Notebook: a nanobody against the toxin MazF from Yersiniaceae

The target is MazF, the toxin half of a bacterial toxin-antitoxin pair, which cuts messenger RNA. The binder is a nanobody of 122 residues. Every structure and binding effect below is a computed estimate, not a measurement, and would need testing at the bench. Residues are counted sequentially along each chain as shown, not by an antibody numbering scheme.

Target sequence: MIEYVPDAGDVVWLRTANGHQVVLVISAQAYNRRVGRMLCCPVTVDLKGYPFEVPLGGDPASAALADQLTSLDWRPRDAQLRGRAEPPALNAVRKLAHVLIG

Starting binder sequence: QVQLQESGGGLVQAGGSLRLSCAVSGSTFNIRAYDWYRQAPGKQRELVASLGRTGTTYYADSVKGRFTITRDNAKNTVYLQMNSLKPEDTAVYYCHAVAADPRSLVLSLNYWGQGTQVTVSS

Structure prediction before any mutation:
């Protein structure tokens, strides 16, 4: 039996205290598996034209919030694969995050 | 479509127990989690317990150790076992299911039961 392990580019559904949220996974699968955490940013349909919104598509349109990078324990949050970002979108999130971090 | 029907609510003395049932019907293949919410008079509805697709559970701090969410797949029924009930547990309890919306990366389909009243007297 093989456990799902989040990988970079995965759009993942997570349980929160107030329900559920969706995130884009940034960190590599090997790190996520070994450490039990993942670097990710939220995905939203509440689009405001904010410069760090990276479009992911869908109906309604969705975007990753590249400036809200965080680290989460994904196993206790019942991580479930929802979809995958196209490579250009993942790359755009990485570039924006890099600009902010240096 | 998913339909949810709660039962098992009622009046119980403080310290007592109740088991709520939620009969699930319809197409369940996209369901990601089953939840119990509650709403006390004059308050906002709050998440009480969640049972995820992989079997992972969540409980609000106010009920942890006293409430247990389970599912019987053969009966298509979700349960909330409530022990050591307190007057502050008095509320309408709602069964909820969240499913993937196949068109959206973010949005979910939400299914609610009608609610069942739980009243805990001193």
């Amino acid at each position: 039996m093989i456990e799902y392990v989040p990988d970079a580019g995965d759009v993942v559904w997570l349980r929160t205290a107030n329900g559920h949220q969706v995130v884009l996974v940034i960190s590599a699968q090997a790190y996520n598996r070994r450490v039990g955490r993942m670097l990710c940013c939220p995905v939203t349909v509440d689009l405001k034209g904010y410069p760090f919104e990276v479009p992911l598509g869908g109906d309604p349109a969705s975007a990753a919030l590249a400036d809200q990078l965080t680290s989460l324990d994904w196993r206790p949050r019942d991580a479930q694969l929802r979809g995958r970002a196209e490579p250009p979108a993942l790359n755009a999130v990485r570039k924006l995050a890099h600009v902010l971090i240096g | 479509q998913v339909q949810l029907q709660e039962s098992g609510g009622g009046l119980v003395q403080a310290g007592g127990s109740l088991r709520l049932s939620c009969a699930v019907s319809g197409s369940t293949f996209n369901i990601r989690a089953y939840d119990w919410y509650r709403q006390a008079p004059g308050k906002q509805r709050e998440l009480v317990a969640s049972l995820g697709r992989t079997g992972t559970t969540y409980y609000a701090d106010s009920v942890k150790g006293r409430f247990t969410i389970t599912r019987d797949n053969a009966k298509n029924t979700v349960y909330l076992q409530m022990n050591s009930l307190k007057p502050e547990d008095t509320a309408v309890y709602y069964c909820h299911a969240v499913a993937a919306d196949p068109r959206s990366l973010v949005l979910s389909l939400n299914y609610w039961g009608q609610g069942t009243q739980v009243t805990v007297s001193s």

In the starting model, all three CDRs touch the target. In CDR1, R32 lies over target W13 and Q80 and hydrogen-bonds to Q80, but its positive charge is close to that of target R82. In CDR2, S50 and Y58 rest against target R15, while R53, T54 and T56 reach the loop residues P76 and D78 or the R15 backbone region nearby. CDR3 does the most: V98 covers W13 and H20, R103 forms a salt bridge with D59, the backbones of D101, S104, L105 and L107 hydrogen-bond to R82, and L105, V106 and L107 fill a greasy strip made by L56, V43, V45 and P60. Each step below makes one or two replacements in the parent, meaning the best design so far.

Step 1. The replacement is V98→P, in CDR3. With V98→P, the binder may well bind the target less avidly, and the parent stays. V98 rests on target W13 and H20; for P98 the model offers no placement to trust, so its contacts cannot be read. Proline is more rigid than valine, which may not suit the loop here.

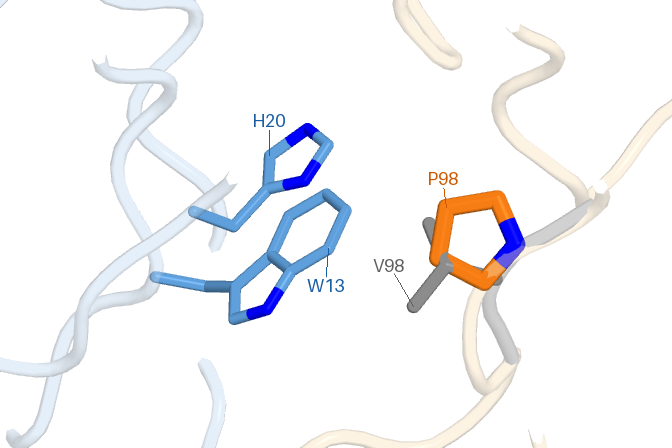
Close-up of V98→P laid onto the earlier design's pose, with the old side chain gray, the new one orange and target residues W13 and H20 blue. Here and below, any dashes link polar atoms that lie close in one sampled model; the discussion ignores those that don't recur across predictions.

Step 2. The replacement is A100→E, also in CDR3. With A100→E applied, binding to the target is presumably enhanced, and by a wide margin; E100 is carried forward. A100 hardly meets target R82, whereas E100 lies against it and forms a salt bridge. The likely reason is opposite charge: an acid now faces a base. P102 also gains a backbone hydrogen bond to R82, while R53 loses its bond to D78 and Y58 leaves A17.

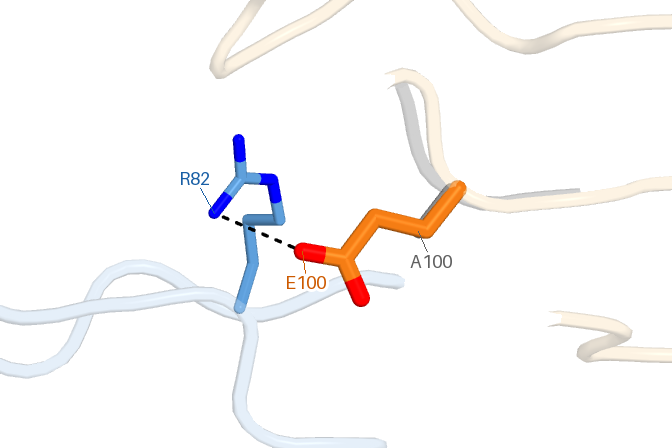
Close-up of A100→E, with target residue R82.

Step 3. V98→P is tried again, now beside E100. V98→P: by prediction, a far worse binder, so the parent stays. In this parent V98 only grazes target W13, so lost packing is a poor explanation. P98 again has no dependable placement. The rigidity of proline remains a possible cause, but the contacts do not settle it.

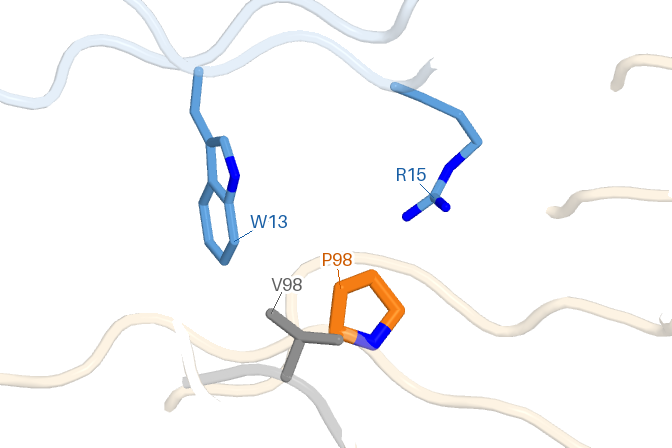
Close-up of V98→P in the second parent, with target residues W13 and R15.

Step 4. Two replacements come together: T54→R in CDR2 and L105→M in CDR3. With T54→R/L105→M, the binder may well bind the target less avidly, and the parent is kept. T54 gives up its hydrogen bond to target D78, and R54 lies on M1 instead. L105 sits on L56 and R82; M105 moves to V11 and G83. The E100 salt bridge with R82 and the backbone bond between R103 and D59 also go, which may account for the loss. The pair does not show which replacement is responsible.

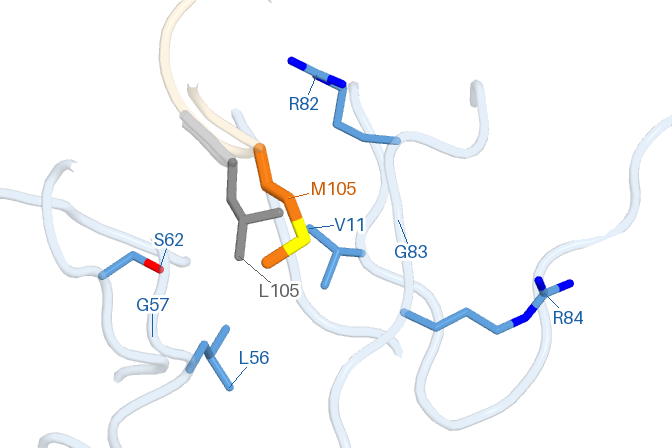
Close-up of L105→M, with target residues V11, L56, G57, S62, R82, G83 and R84.

Step 5. Two neighbors in CDR3 change: S104→L and L107→M. With S104→L/L107→M applied, binding to the target is presumably much reduced, and the parent stays. S104 holds target R82 through its backbone, and L107 covers V45 and P60. Neither new side chain is placed reliably, so the contacts give no reason, and the two effects cannot be separated.

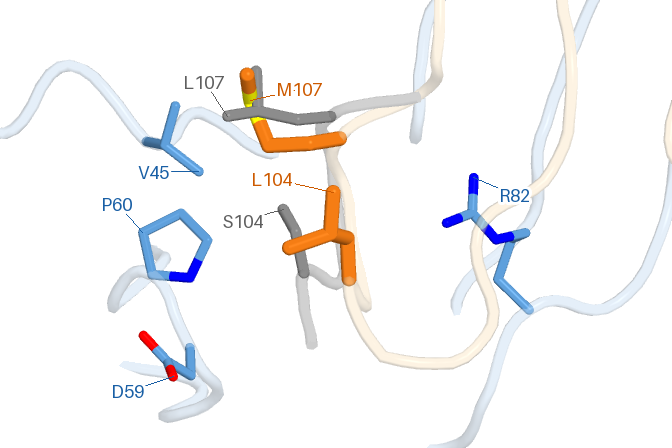
Close-up of S104→L and L107→M, with target residues V45, D59, P60 and R82.

Step 6. The replacement is L105→I. L105→I: a worse binder, the model suggests, and it is not carried forward. L105 lies on target L56 and R82; I105 keeps R82 but trades L56 for V11. P102 loses its backbone bond to R82, and R103 loses its backbone bond to D59 and its packing there. T56 gains a hydrogen bond to D78, and Y58 regains A17. Isoleucine is as greasy and as large as leucine, so the weaker hold of its neighbors seems the likelier cause.

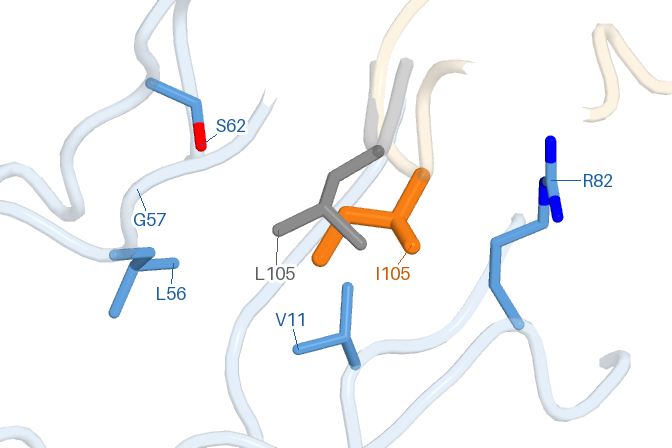
Close-up of L105→I, with target residues V11, L56, G57, S62 and R82.

Step 7. The same position is changed again, by L105→K. With L105→K, the binder may well bind the target far less avidly; the parent is unchanged. L105 rests on target L56 and R82, and K105 has no credible placement. Lysine brings a positive charge to a spot shared by a greasy residue and a positive one, which probably counts against it.

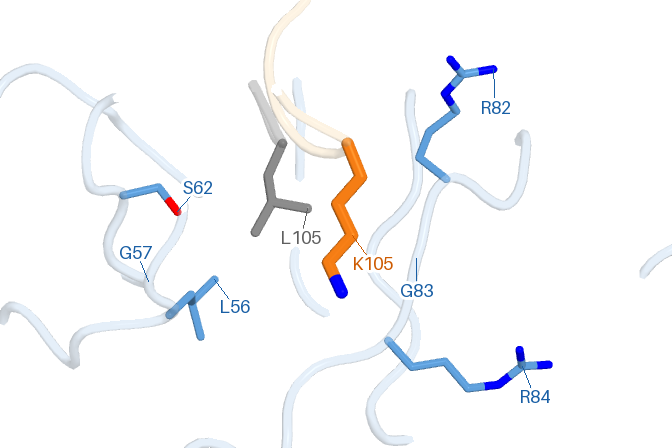
Close-up of L105→K, with target residues L56, G57, S62, R82, G83 and R84.

Step 8. Two replacements are made: R32→L in CDR1 and R103→H in CDR3. With R32→L/R103→H applied, binding to the target is presumably about the same, so the parent stays. L32 keeps the contacts with target W13 and Q80 and the backbone bond to Q80, adds packing on R82, and gives up R32's other bond to Q80. H103 hardly reaches D59, so the salt bridge of R103 is gone, as is that of E100 with R82. T54, Y58 and V98 gain packing. Gains and losses may offset each other, but the pair leaves each share unknown.

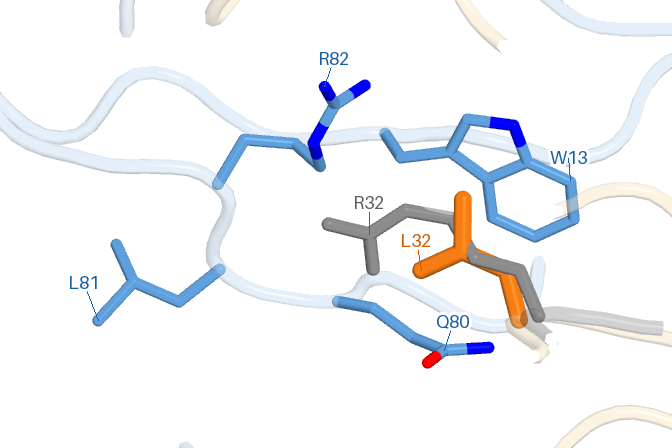
Close-up of R32→L, with target residues W13, Q80, L81 and R82.

Step 9. The replacement is G52→Y, in CDR2. G52→Y: a much worse binder, as predicted, and it is dropped. G52 has no side chain and just brushes target D78. Y52 cannot be placed with any assurance. Tyrosine is far bulkier than glycine, and there may be no room for it.

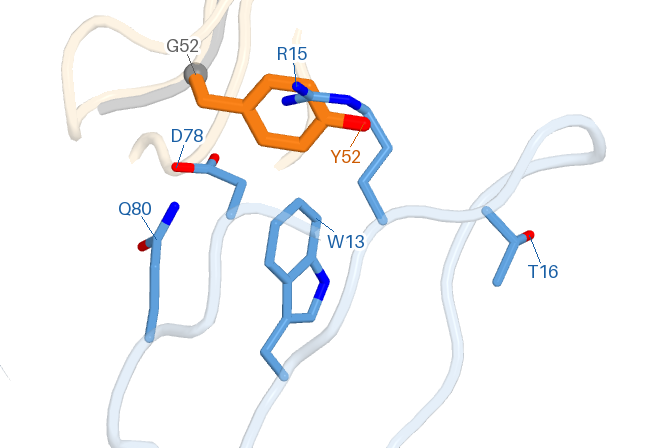
Close-up of G52→Y laid onto the earlier design's pose, with target residues W13, R15, T16, D78 and Q80.

Step 10. R32→L returns, this time with D101→N in CDR3. With R32→L/D101→N, the binder may well bind the target more avidly, and both replacements are carried forward. L32 again covers target W13, Q80 and R82 and keeps its backbone bond to Q80; N101 keeps the backbone bond to R82 that D101 had. A33, T54 and Y58 gain packing, although the E100 salt bridge and the backbone bonds of P102 and R103 are lost. Removing a positive charge from beside R82 may help, but the benefit belongs to the pair.

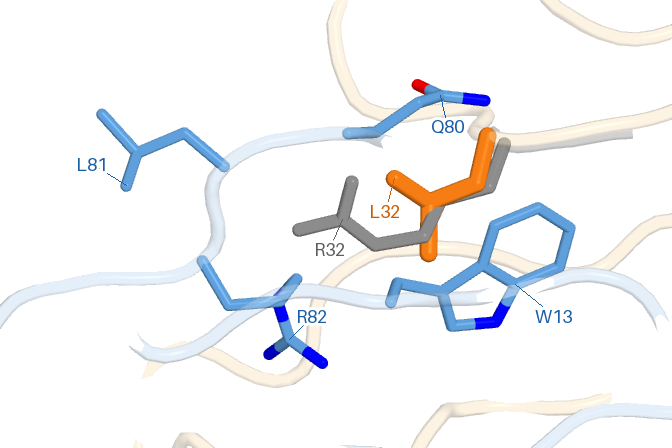
Close-up of R32→L in the step with D101→N, with target residues W13, Q80, L81 and R82.

Step 11. The replacement is S108→V, near the end of CDR3. With S108→V applied, binding to the target is presumably enhanced, and V108 joins the parent. S108 only skims target W13 and H20, while V108 settles against H20. Valine is greasier and a little larger than serine, which probably lets it use this surface better. The replacement stands alone, so the gain is its own.

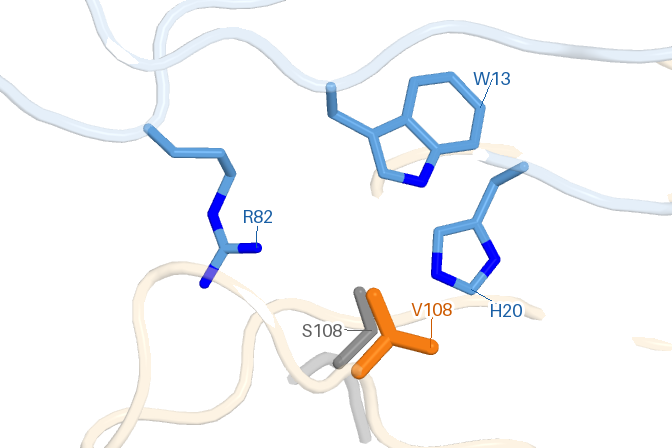
Close-up of S108→V, with target residues W13, H20 and R82.

Step 12. Two replacements are paired: L32→H in CDR1 and V106→E in CDR3. L32→H/V106→E: a far worse binder, by the model's estimate, and neither is kept. L32 covers target W13, Q80 and R82; V106 sits among V22, V43, T44 and V45. Neither new side chain has a reliable placement. A charged glutamate is a poor match for a cluster of valines, a likely part of the trouble, though the share of L32→H is unknown.

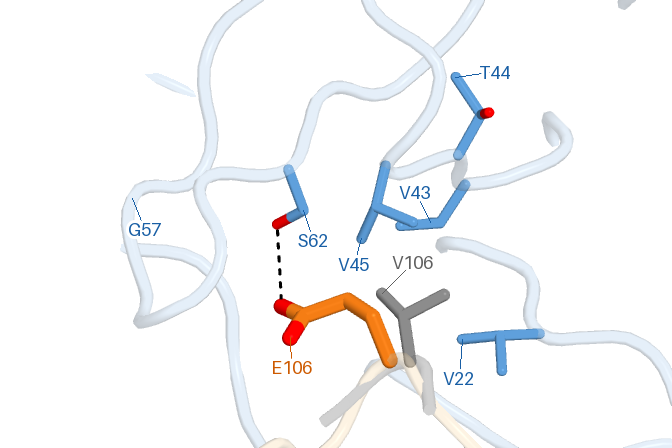
Close-up of V106→E, with target residues V22, V43, T44, V45, G57 and S62.

Step 13. T56→V in CDR2 is combined with V98→P in CDR3. With T56→V/V98→P, the binder may well bind the target more avidly, and both are carried forward. T56 rests on target D78; V56 keeps that contact and adds P76, a fair match for a greasier side chain. P98 only grazes W13 and R15, where V98 lay on W13. The backbone bond between R103 and D59 returns. V98→P alone did badly in two earlier parents, so its effect seems to depend on its surroundings; whether T56→V or the altered parent makes the difference is open.

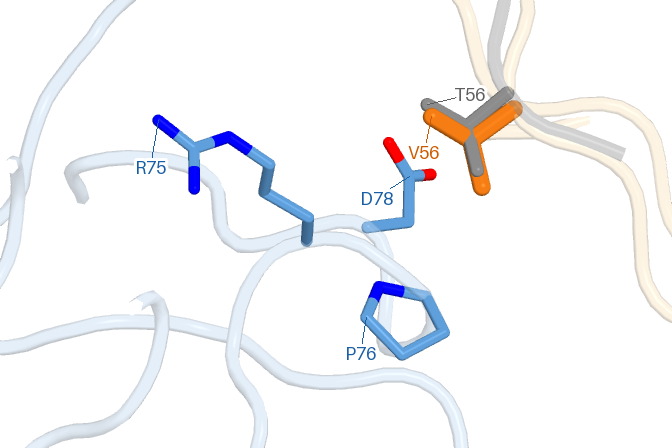
Close-up of T56→V, with target residues R75, P76 and D78.

Step 14. The replacement is Y58→F, in CDR2. With Y58→F applied, binding to the target is presumably maintained, and the parent keeps Y58. Both side chains lie on target R15 and A17. They differ only by a hydroxyl, which seems to add little here.

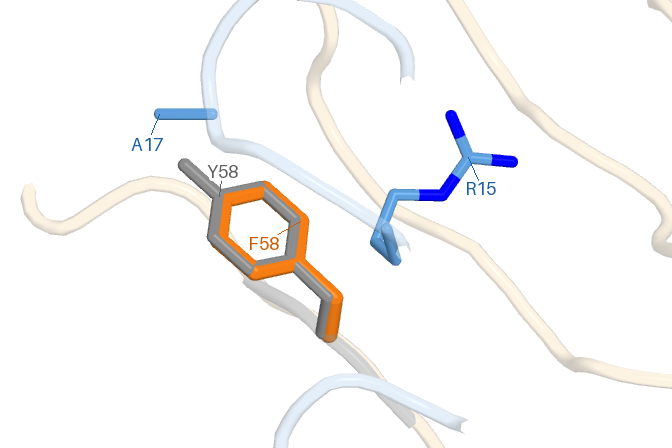
Close-up of Y58→F, with target residues R15 and A17.

Step 15. The replacement is D35→E, in CDR1. D35→E: a worse binder, on this prediction, so D35 stays. D35 forms a salt bridge with target R15, whereas E35 scarcely meets it. L47 shifts from R15 to A17, and S50 loses its hydrogen bond to R15. The charge is unchanged, so the extra length of glutamate is the likely fault.

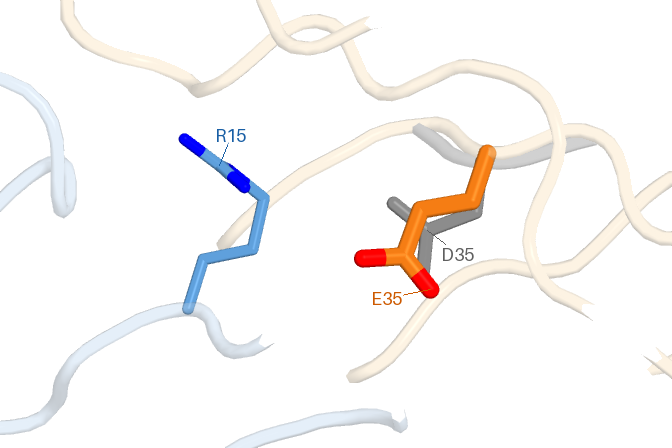
Close-up of D35→E, with target residue R15.

Step 16. The replacement is S50→Q, in CDR2. With S50→Q, the binder may well bind the target far less avidly, and the parent holds. S50 both touches and hydrogen-bonds to target R15; Q50 touches it without the bond. The D35 salt bridge and the L47 packing on R15 disappear too, as does T54 on Q80. Glutamine is polar like serine but much larger, so crowding around R15 is a plausible cause.

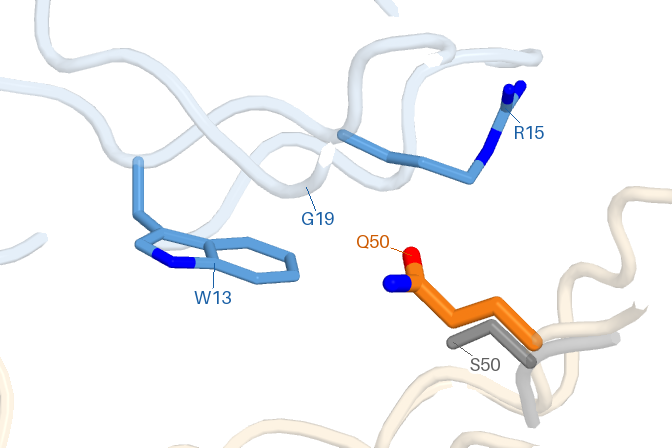
Close-up of S50→Q, with target residues W13, R15 and G19.

Step 17. Two CDR3 replacements come together: N101→Y and L105→W. With N101→Y/L105→W applied, binding to the target is presumably unchanged, and neither is carried forward. N101 loses its backbone bond to target R82, and Y101 hardly touches that residue. W105 keeps L105's contacts with V11, R82 and G83, spreads to R84 and A85, and adds a side-chain hydrogen bond to the R82 backbone. The larger aromatic surface may make up for the loss at 101, but the pair cannot prove it.

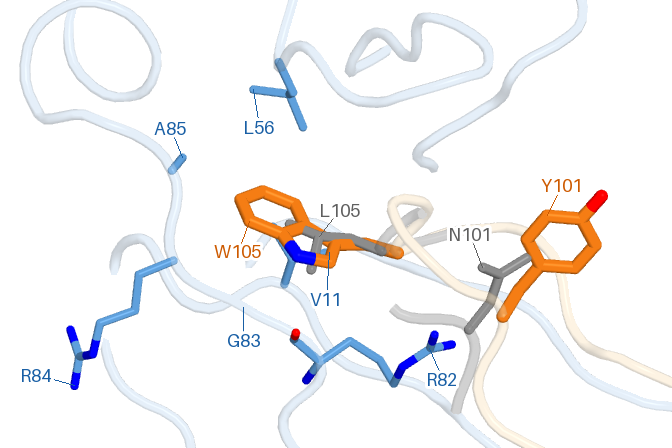
Close-up of L105→W and N101→Y, with target residues V11, L56, R82, G83, R84 and A85.

The best design is therefore the one from step 13. It carries R32→L, T56→V, V98→P, A100→E, D101→N and S108→V, and is predicted to bind far better than the start.

Final binder sequence: QVQLQESGGGLVQAGGSLRLSCAVSGSTFNILAYDWYRQAPGKQRELVASLGRTGVTYYADSVKGRFTITRDNAKNTVYLQMNSLKPEDTAVYYCHAPAENPRSLVLVLNYWGQGTQVTVSS

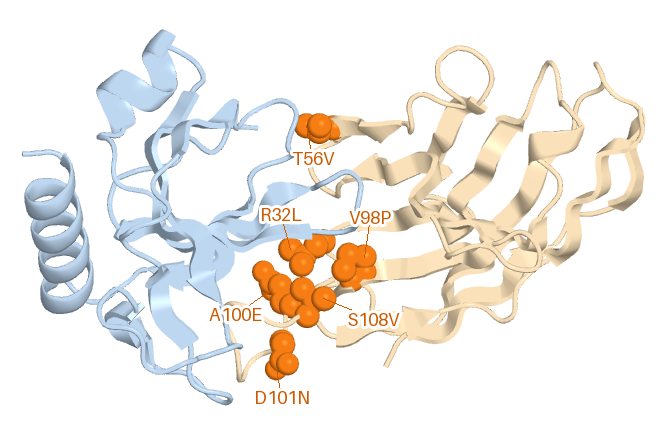
The whole final complex, with the target pale blue, the binder pale orange and the side chains that differ from the start shown as orange spheres.

What this target wants from a binder, as far as the predictions go, is a close fit around R15, a greasy CDR3 and care with charge near R82. At R15, the predictions favor a short acid at 35 and a small serine at 50; the longer or larger versions do worse. Position 58 accepts either tyrosine or phenylalanine, and glycine at 52 should not give way to a bulky residue.

In CDR3, greasy side chains suit 105 to 108. Leucine is the safest choice at 105: isoleucine does worse and lysine much worse, methionine falls short in a pair, and tryptophan holds level in another. Valine at 108 helps on its own. At 106, glutamate looks unwise beside the target's valines, though it was tried only with a second change.

Near R82, glutamate at 100 brings the largest single gain, yet its salt bridge is absent from the final model, so the lasting source of that gain is uncertain. Leucine at 32 fits over W13 and Q80 and avoids a clash of like charges, but its benefit was seen only together with D101→N. R103 pairs with D59 and is reasonable to keep, though its loss alongside R32→L cost nothing overall. Valine at 56 fits P76, again on paired evidence, and proline at 98 should be judged only in its full context.